# Nanobody variants against a Stage 0 sporulation protein A homolog

The target was a Stage 0 sporulation protein A homolog from Bacillota: MEPIRILVVEDDQDINRLLCTILNDAGYFSQSAFSGSEAMLWAEKEGFDLVLLDLMLPGLTGEEFIAKVRQHGTMPIIVLSAKAGVEDRVKVLRLGADDFIPKPFDNQEVLARVEAQLRRVKKFSAPPEKKQRFVCGDLCLDREEFTVTAEGNPVTLTAREFEILALLMEYPKRVFTREQIYQHVWGEDYFGDDNTVNVHISNLRSKLGKVSKQEFIKTVWGIGFKMADC

The starting nanobody, numbered sequentially along its chain, was: DVQLVESGGGLVQAGGSLRLSCAASGFTFSDSDMYWGRQAPGKGREWVSGISKDWSFTAYASSVKGRFTISRDNAKNTLYLQMNNLKPEDTALYYCAKPPIGFTPSPYWGQGTQVTVSS

The predicted pose of the binder on its target:
């Protein structure tokens, strides 16, 4: 098992120290950053497995940080924010955050969501025992390389968007409820945040729609989601 | 360029002790977390221990916790691993590592130093 390194981006020194202590006590390495600009310098300087990110930062905003990191790919980002309104959560998830934790936070909830996001890393470090490539028409997903193409064109997905698509493509005839998708992809019990799965599905559909007119993900009204016929 | 050179390995009887060193160059050592890993014959690489850049945090694999102690000397650009109460299952190639730069997924590894623990 490789060591886990977490970047903690929070301008309040007491909150940042608390988060680093929580993470260190759980056996994770942490690096503090007190501004979006500092966080970007650390992310360019060192590799991290996850970012805990406050949106309300001096200098480069948390939203700008998310956008810049997403130019480079799929690193998990969990947002911590006192702004817990529906539109605020939807905005950051559309930008590419993987999860959202309202402040004030429970230490155990932070750790549980961090563990859920990191479970994907452990799966991809193991020798491949499962099918690693899935194909549905002209849509191709490769778990080992973390790549998706449609009609030969690459599609950049966040970690959660990728895992949702992979789940659906692995079982193309199965209908998954929102709760089942959450449990498989986030690795935790569903806490009733209906918007998380819906926003990731919406983002995924939008990104696929930019490179293909084919509908790949169907809504089964009243039940959940499945792959379209391949 | 990043260079990590391990030393201090050897043959030791079970219950004995060894101290490993890792000389680092080609990067700012004091700005980097550092790790020890090992690879036993016919097995994959295993993380052993890590230490933060400011020494505020250390972590150990469960198999070595309480027996191994990681430390660093930032003035000498050197990482250490004190291994006590060694067991035959500790036999492995031990290597130091630093985290990858930027979004590159692979850490940097040294060449390693062999530790062999006899019964």
């Amino acid at each position: 098992m490789e060591p886990i390194r977490i970047l903690v981006v929070e301008d309040d020194q007491d909150i940042n120290r608390l988060l680093c202590t929580i993470l260190n006590d759980a056996g994770y390495f942490s690096q503090s950053a007190f501004s979006g600009s500092e966080a970007m310098l650390w992310a360019e300087k060192e590799g991290f497995d996850l970012v805990l990110l406050d949106l309300m930062l001096p200098g480069l905003t948390g939203e700008e940080f998310i956008a810049k990191v997403r130019q480079h790919g799929t690193m998990p980002i969990i947002v911590l924010s006192a702004k817990a309104g529906v539109e605020d959560r939807v905005k950051v998830l559309r930008l590419g955050a993987d999860d959202f934790i309202p402040k004030p936070f429970d230490n155990q909830e932070v750790l549980a969501r961090v563990e859920a996001q990191l479970r994907r890393v452990k799966k991809f470090s193991a020798p491949p025992e499962k099918k690693q490539r899935f194909v549905c028409g002209d849509l191709c997903l490769d778990r080992e390389e973390f790549t998706v193409t449609a009609e030969g064109n690459p599609v950049t997905l966040t970690a959660r968007e990728f895992e949702i698509l992979a789940l659906l493509m692995e079982y193309p005839k199965r209908v998954f409820t929102r709760e089942q998708i959450y449990q498989h992809v986030w690795g935790e019990d569903y806490f009733g945040d209906d918007n998380t799965v819906n926003v990731h599905i919406s983002n995924l559909r939008s990104k696929l729609g930019k490179v293909s007119k084919q509908e790949f993900i169907k809504t089964v009204w009243g039940i959940g989601f499945k792959m379209a016929d391949c | 360029d990043v260079q990590l050179v391990e030393s201090g390995g050897g043959l030791v009887q079970a219950g004995g002790s060894l101290r490993l060193s890792c000389a680092a160059s080609g990067f700012t050592f004091s700005d980097s977390d550092m790790y020890w890993g090992r690879q036993a014959p016919g097995k994959g690489r295993e993380w052993v221990s890590g230490i933060s850049k400011d020494w505020s945090f250390t972590a150990y694999a469960s198999s070595v916790k309480g027996r191994f102690t990681i430390s660093r000397d930032n003035a000498k650009n050197t990482l250490y691993l004190q291994m006590n109460n060694l067991k035959p299952e500790d036999t492995a190639l031990y290597y130091c590592a630093k985290p990858p730069i930027g979004f590159t997924p692979s850490p940097y590894w040294g060449q390693g130093t062999q530790v062999t623990v006899s019964s």

All structures and effects on binding described here were computed rather than measured.

## CDR1, CDR2 and the surface around target Phe29

In the Tyr35Asn/Ser52Ala/Phe57Glu mutant, predicted recognition of the target was poorer than in the parent, meaning the best design so far. Binder Tyr35 had rested against target Pro3, Arg5 and Phe29 and hydrogen-bonded to Arg5, while binder Phe57 had covered target Asn24, Gly27, Tyr28 and Phe29. Binder Ser52 had only grazed the target. The mutant could not be placed reliably, plausibly because two aromatic rings had given way to polar groups.

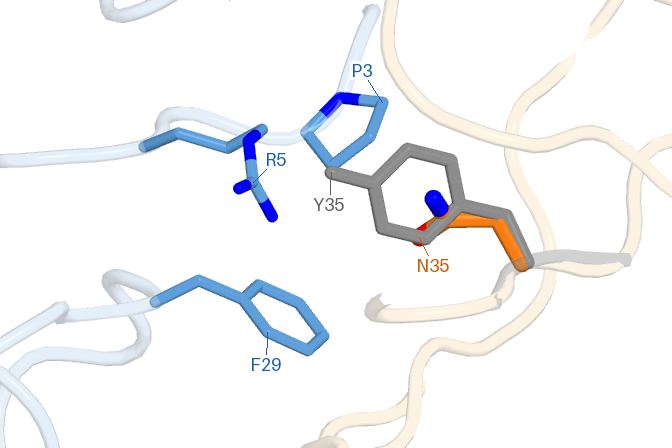
Tyr35Asn overlaid on the parent's pose near target Pro3, Arg5 and Phe29, with the old side chain gray, the new one orange and target residues blue. In every panel, a dashed line is a polar contact in that particular model; the description keeps to bonds found in a majority of the models.

One would expect Phe57Lys/Pro100Lys/Gly102Ala to bind more weakly than the parent. It removed the same CDR2 ring and altered two CDR3 residues that had made backbone hydrogen bonds: Pro100 with target Gly47, and Gly102 with target Glu44 and Gly47. No dependable complex emerged, and no single substitution could be blamed.

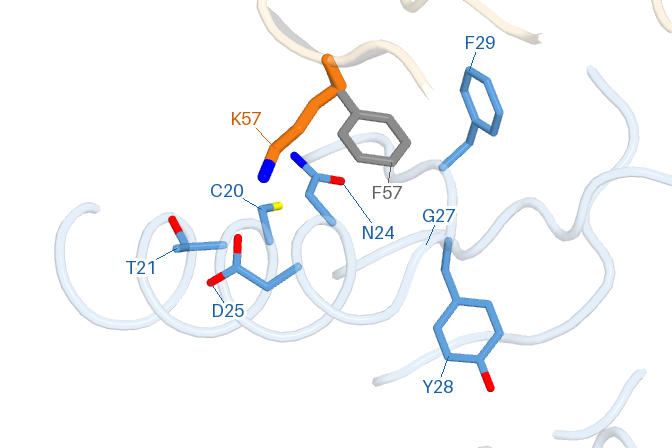
Phe57Lys overlaid on the parent's pose, near target Asn24, Gly27, Tyr28 and Phe29.

## CDR3 and its neighbors on the target

Pro107Tyr was predicted to be strongly beneficial and became the new parent. The proline had made no consistent contact, whereas the tyrosine lay against target Lys123 and Phe124. An aromatic ring suits such a spot, since it can meet both a phenyl ring and the hydrocarbon stem of a lysine. Binder Tyr35 and Ala97 also gained contact with target Phe124, and binder Ala59 with target Phe29, although binder Gly102 lost its bond to target Gly47.

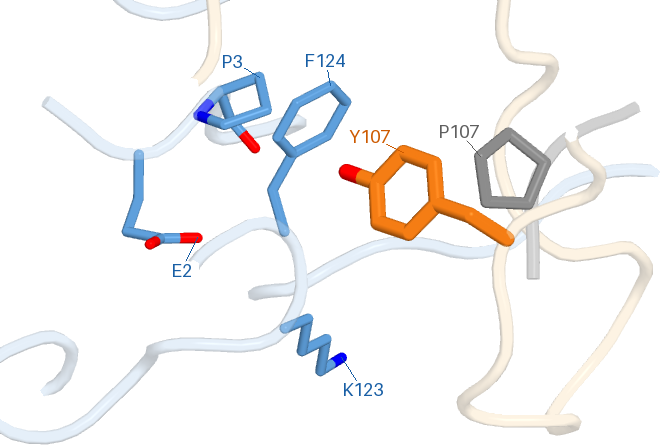
Pro107Tyr with target Glu2, Pro3, Lys123 and Phe124.

With Pro100Leu, modelled recognition was far poorer than in the parent. The proline's backbone had bonded to target Gly47, but the leucine mutant found no convincing binding position. Where two backbones run this close, there may be little room for a bulky, branched side chain.

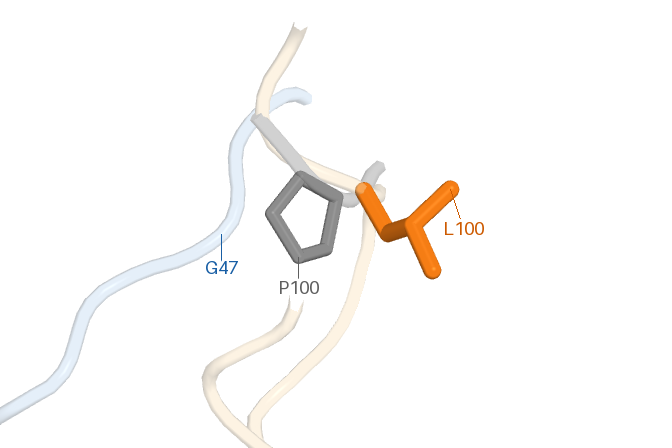
Pro100Leu beside target Gly47.

Phe103Leu was expected to bind more weakly than the parent. The phenylalanine had nestled among target Met40, Ala43, Val69 and His72, a largely nonpolar patch formed by helices. Leucine merely brushed His72, suggesting that hydrophobicity was not enough without the ring's reach and breadth.

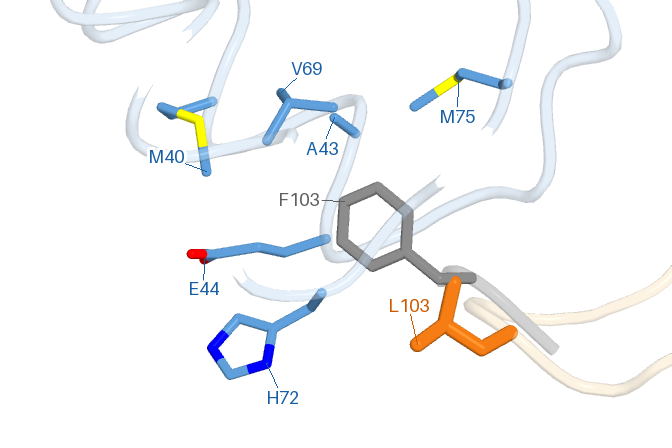
Phe103Leu with target Met40, Ala43, Glu44, Val69, His72 and Met75.

The computed verdict on Phe57Arg/Pro100Glu/Tyr107Lys was severely detrimental, and the mutant had no trustworthy pose. Charged side chains replaced the rings that had met target Phe29 and Phe124, and a glutamate entered the loop beside target Glu44 and Glu46. Lost packing and charge repulsion may both have contributed.

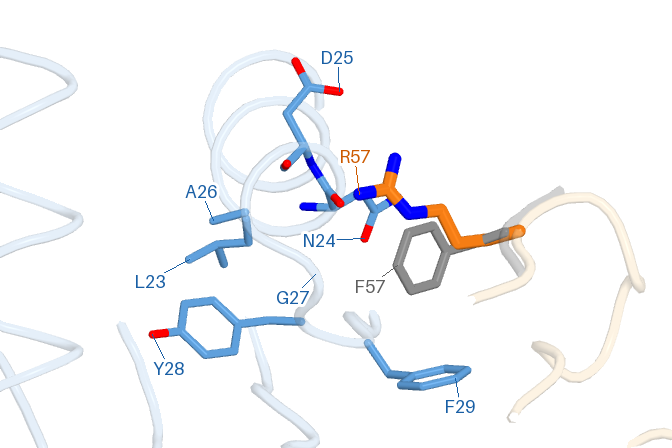
Phe57Arg overlaid on the parent's pose, beside the target stretch from Leu23 to Phe29.

## The loops facing target Arg5 and Glu44 to Asp49

In Ser52Asn/Pro100Ala/Ile101Pro, predicted recognition improved over the parent, and all three substitutions were carried forward. Like the residues they replaced, the newcomers made only glancing contact: Asn52 with target Phe29, and Ala100 and Pro101 with the target stretch from Glu44 to Gly47.

The clearer changes lay elsewhere. Binder Gly102 regained its backbone bond to target Gly47, and binder Pro99 and Trp47 reached target Glu46 and Glu2, respectively. Meanwhile, binder Asp33 lost its salt bridge to target Arg5 and its contact with Phe29, and binder Asp31 no longer lay against target Lys45. Shifting the proline along by one position may have favored a better CDR3 shape, though none of the three substitutions was tested alone.

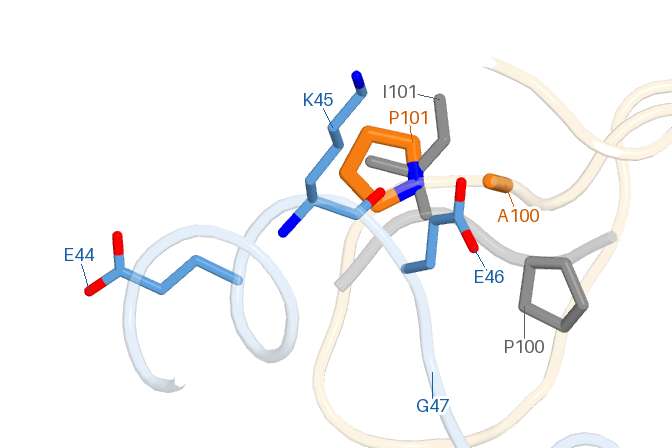
Pro100Ala and Ile101Pro with target Glu44, Lys45, Glu46 and Gly47.

One would expect weaker binding from Pro99Arg/Phe103Leu/Pro105Gly than from this parent. Binder Arg99 formed a salt bridge with target Asp49, but Leu103 met target Gly73 instead of the nonpolar patch. Gly105 kept none of the proline's packing against target Gly47, Phe48, Asp49 and Lys123, and binder Tyr35 let go of target Arg5. The new charge pair apparently could not offset these losses.

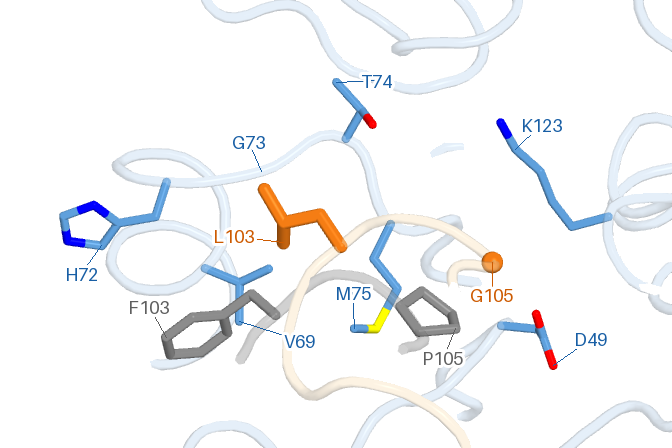
Phe103Leu and Pro105Gly with target residues including Asp49, Val69, His72, Gly73 and Lys123.

## The target surfaces at Gly27, Gly47 and His72

Phe57Ser was predicted to be highly detrimental. Serine is too small to replace a ring spanning target Asn24, Gly27, Tyr28 and Phe29, which probably explains why no reliable complex was obtained. This single substitution showed that binder Phe57 mattered in its own right.

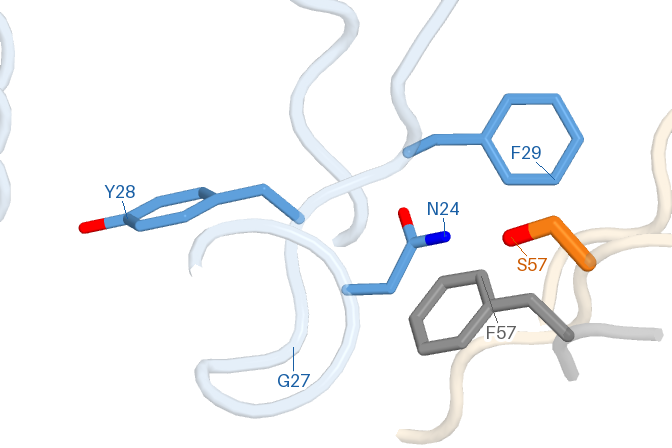
Phe57Ser with target Asn24, Gly27, Tyr28 and Phe29.

In Ala100Gly, modelled recognition was about equal to the parent's, and alanine was retained. Where alanine had only skimmed the target, glycine made a backbone hydrogen bond with target Gly47, and the salt bridge between binder Asp33 and target Arg5 returned. These gains brought no clear benefit, perhaps because glycine also made the loop more flexible.

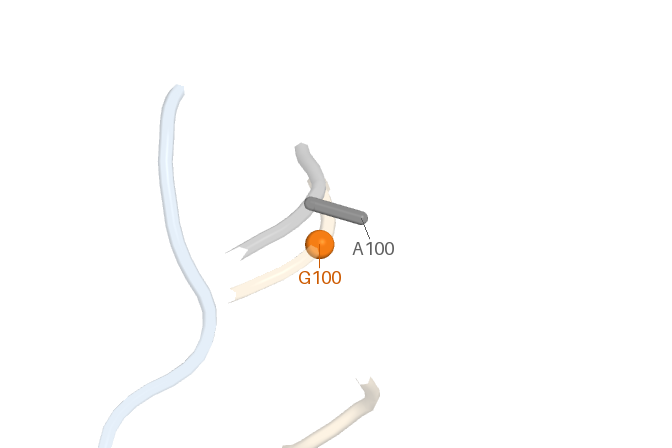
Ala100Gly, with no target residue near enough to be drawn.

Gly50Phe/Gly102Asn/Thr104His was expected to bind far more weakly than the parent. Two light contacts became fuller ones: binder Phe50 lay on target Pro3, Arg5 and Phe29, while binder His104 met target Gly73 and bonded to the backbone of His72. However, Asn102 kept the backbone bond to target Glu44 but lost the one to Gly47. Binder Tyr35 also lost its hydrogen bond to target Arg5 and its packing against Phe29, so the added bulk may have displaced more useful contacts.

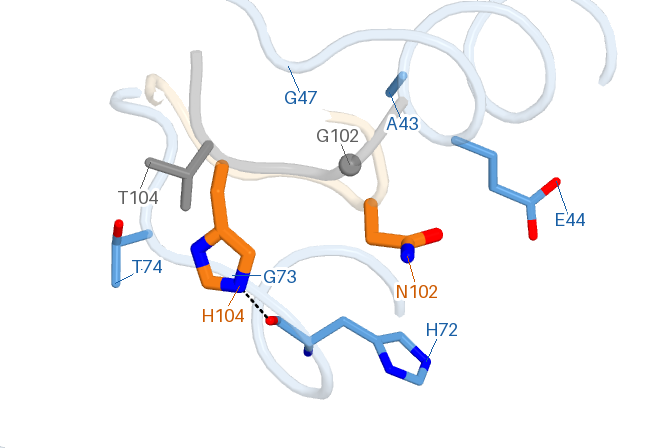
Gly102Asn and Thr104His with target residues including Glu44, Gly47, His72 and Gly73.

## Around target Lys123 and the N-terminus

The predicted effect of Thr104Ser/Pro105Ser/Tyr107Leu was detrimental. Binder Ser104 grazed target Gly47 much as threonine had, but Ser105 retained only a faint contact with target Asp49. Leu107 had no steady partner where tyrosine had met target Lys123 and Phe124. The lost packing at positions 105 and 107 seemed the likeliest cause.

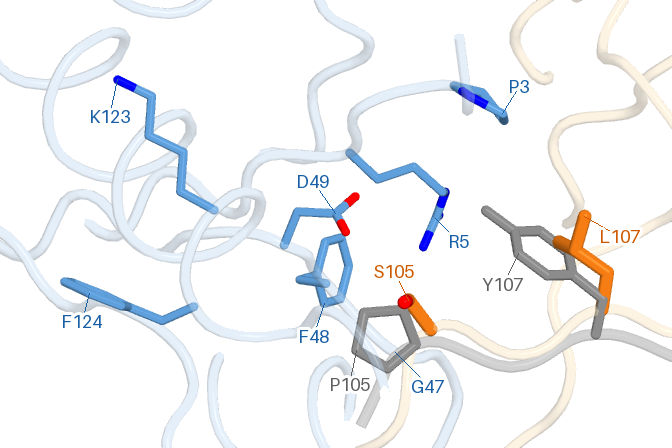
Pro105Ser and Tyr107Leu with target residues including Phe48, Asp49, Lys123 and Phe124.

In Ala59Trp/Ala100Gln/Tyr107Ile, computed recognition was much poorer than in the parent. Binder Trp59 kept alanine's contact with target Phe29 and added Met1 and Gly27, while binder Gln100 stayed in only light contact. Ile107, however, failed to engage the target, and binder Pro105 lost target Lys123. Extra surface in CDR2 apparently did not compensate for what CDR3 gave up.

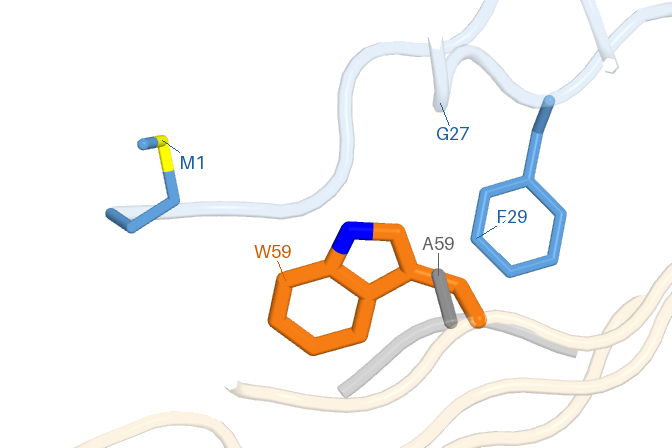
Ala59Trp with target Met1, Gly27 and Phe29.

One would expect Lys53Ser/Ala100Arg/Pro105Tyr to bind far more weakly than the parent. It removed the lysine that had hydrogen-bonded to target Gln31 and put large side chains at two compact positions near target Gly47. Crowding was a possible cause, but there was no credible pose to confirm it.

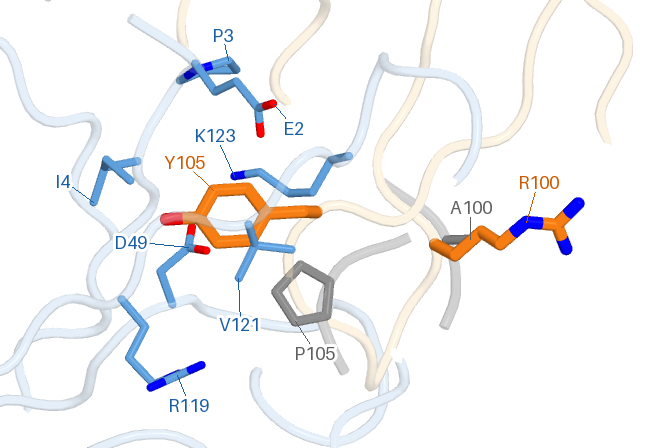
Ala100Arg and Pro105Tyr overlaid on the parent's pose, with target residues including Pro3, Asp49 and Lys123.

## What the target wants from a binder

The best design in the series carried Ser52Asn/Pro100Ala/Ile101Pro/Pro107Tyr. It ranked far above the start, and its interface was predicted with moderate confidence.

Its sequence was: DVQLVESGGGLVQAGGSLRLSCAASGFTFSDSDMYWGRQAPGKGREWVSGINKDWSFTAYASSVKGRFTISRDNAKNTLYLQMNNLKPEDTALYYCAKPAPGFTPSYYWGQGTQVTVSS

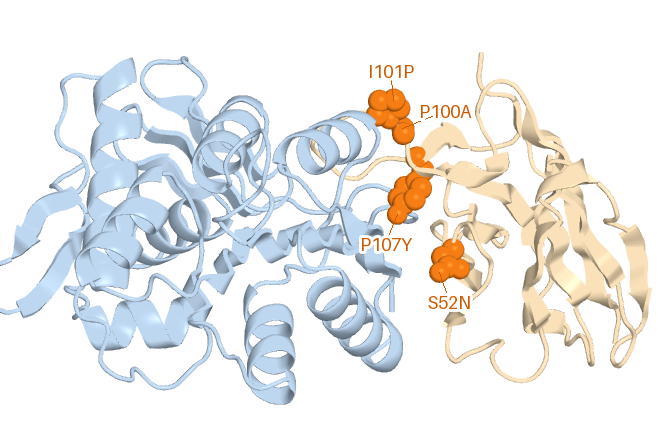
The whole complex, with the target pale blue, the binder pale orange and side chains that differ from the start shown as orange spheres.

The predictions favored aromatic binder residues on three target patches: Phe57 on Asn24 and Gly27 to Phe29, Phe103 among Met40, Ala43, Val69 and His72, and Tyr107 against Lys123 and Phe124. A single substitution supported each. Target Phe124 was further surrounded by binder Tyr35, Arg45, Trp47 and Trp109. Binder Tyr35, bonded to target Arg5, and binder Pro105 also looked worth keeping, though they were only ever changed alongside other residues.

Along target Glu44 to Gly47, the models preferred a compact CDR3 able to make backbone hydrogen bonds, with alanine or glycine at 100 next to Pro101 and Gly102. They disfavored long side chains at 100, small or charged residues at 57, and aliphatic substitutes for the rings at 103 and 107. Added salt bridges or bulk elsewhere never made up for losing those rings.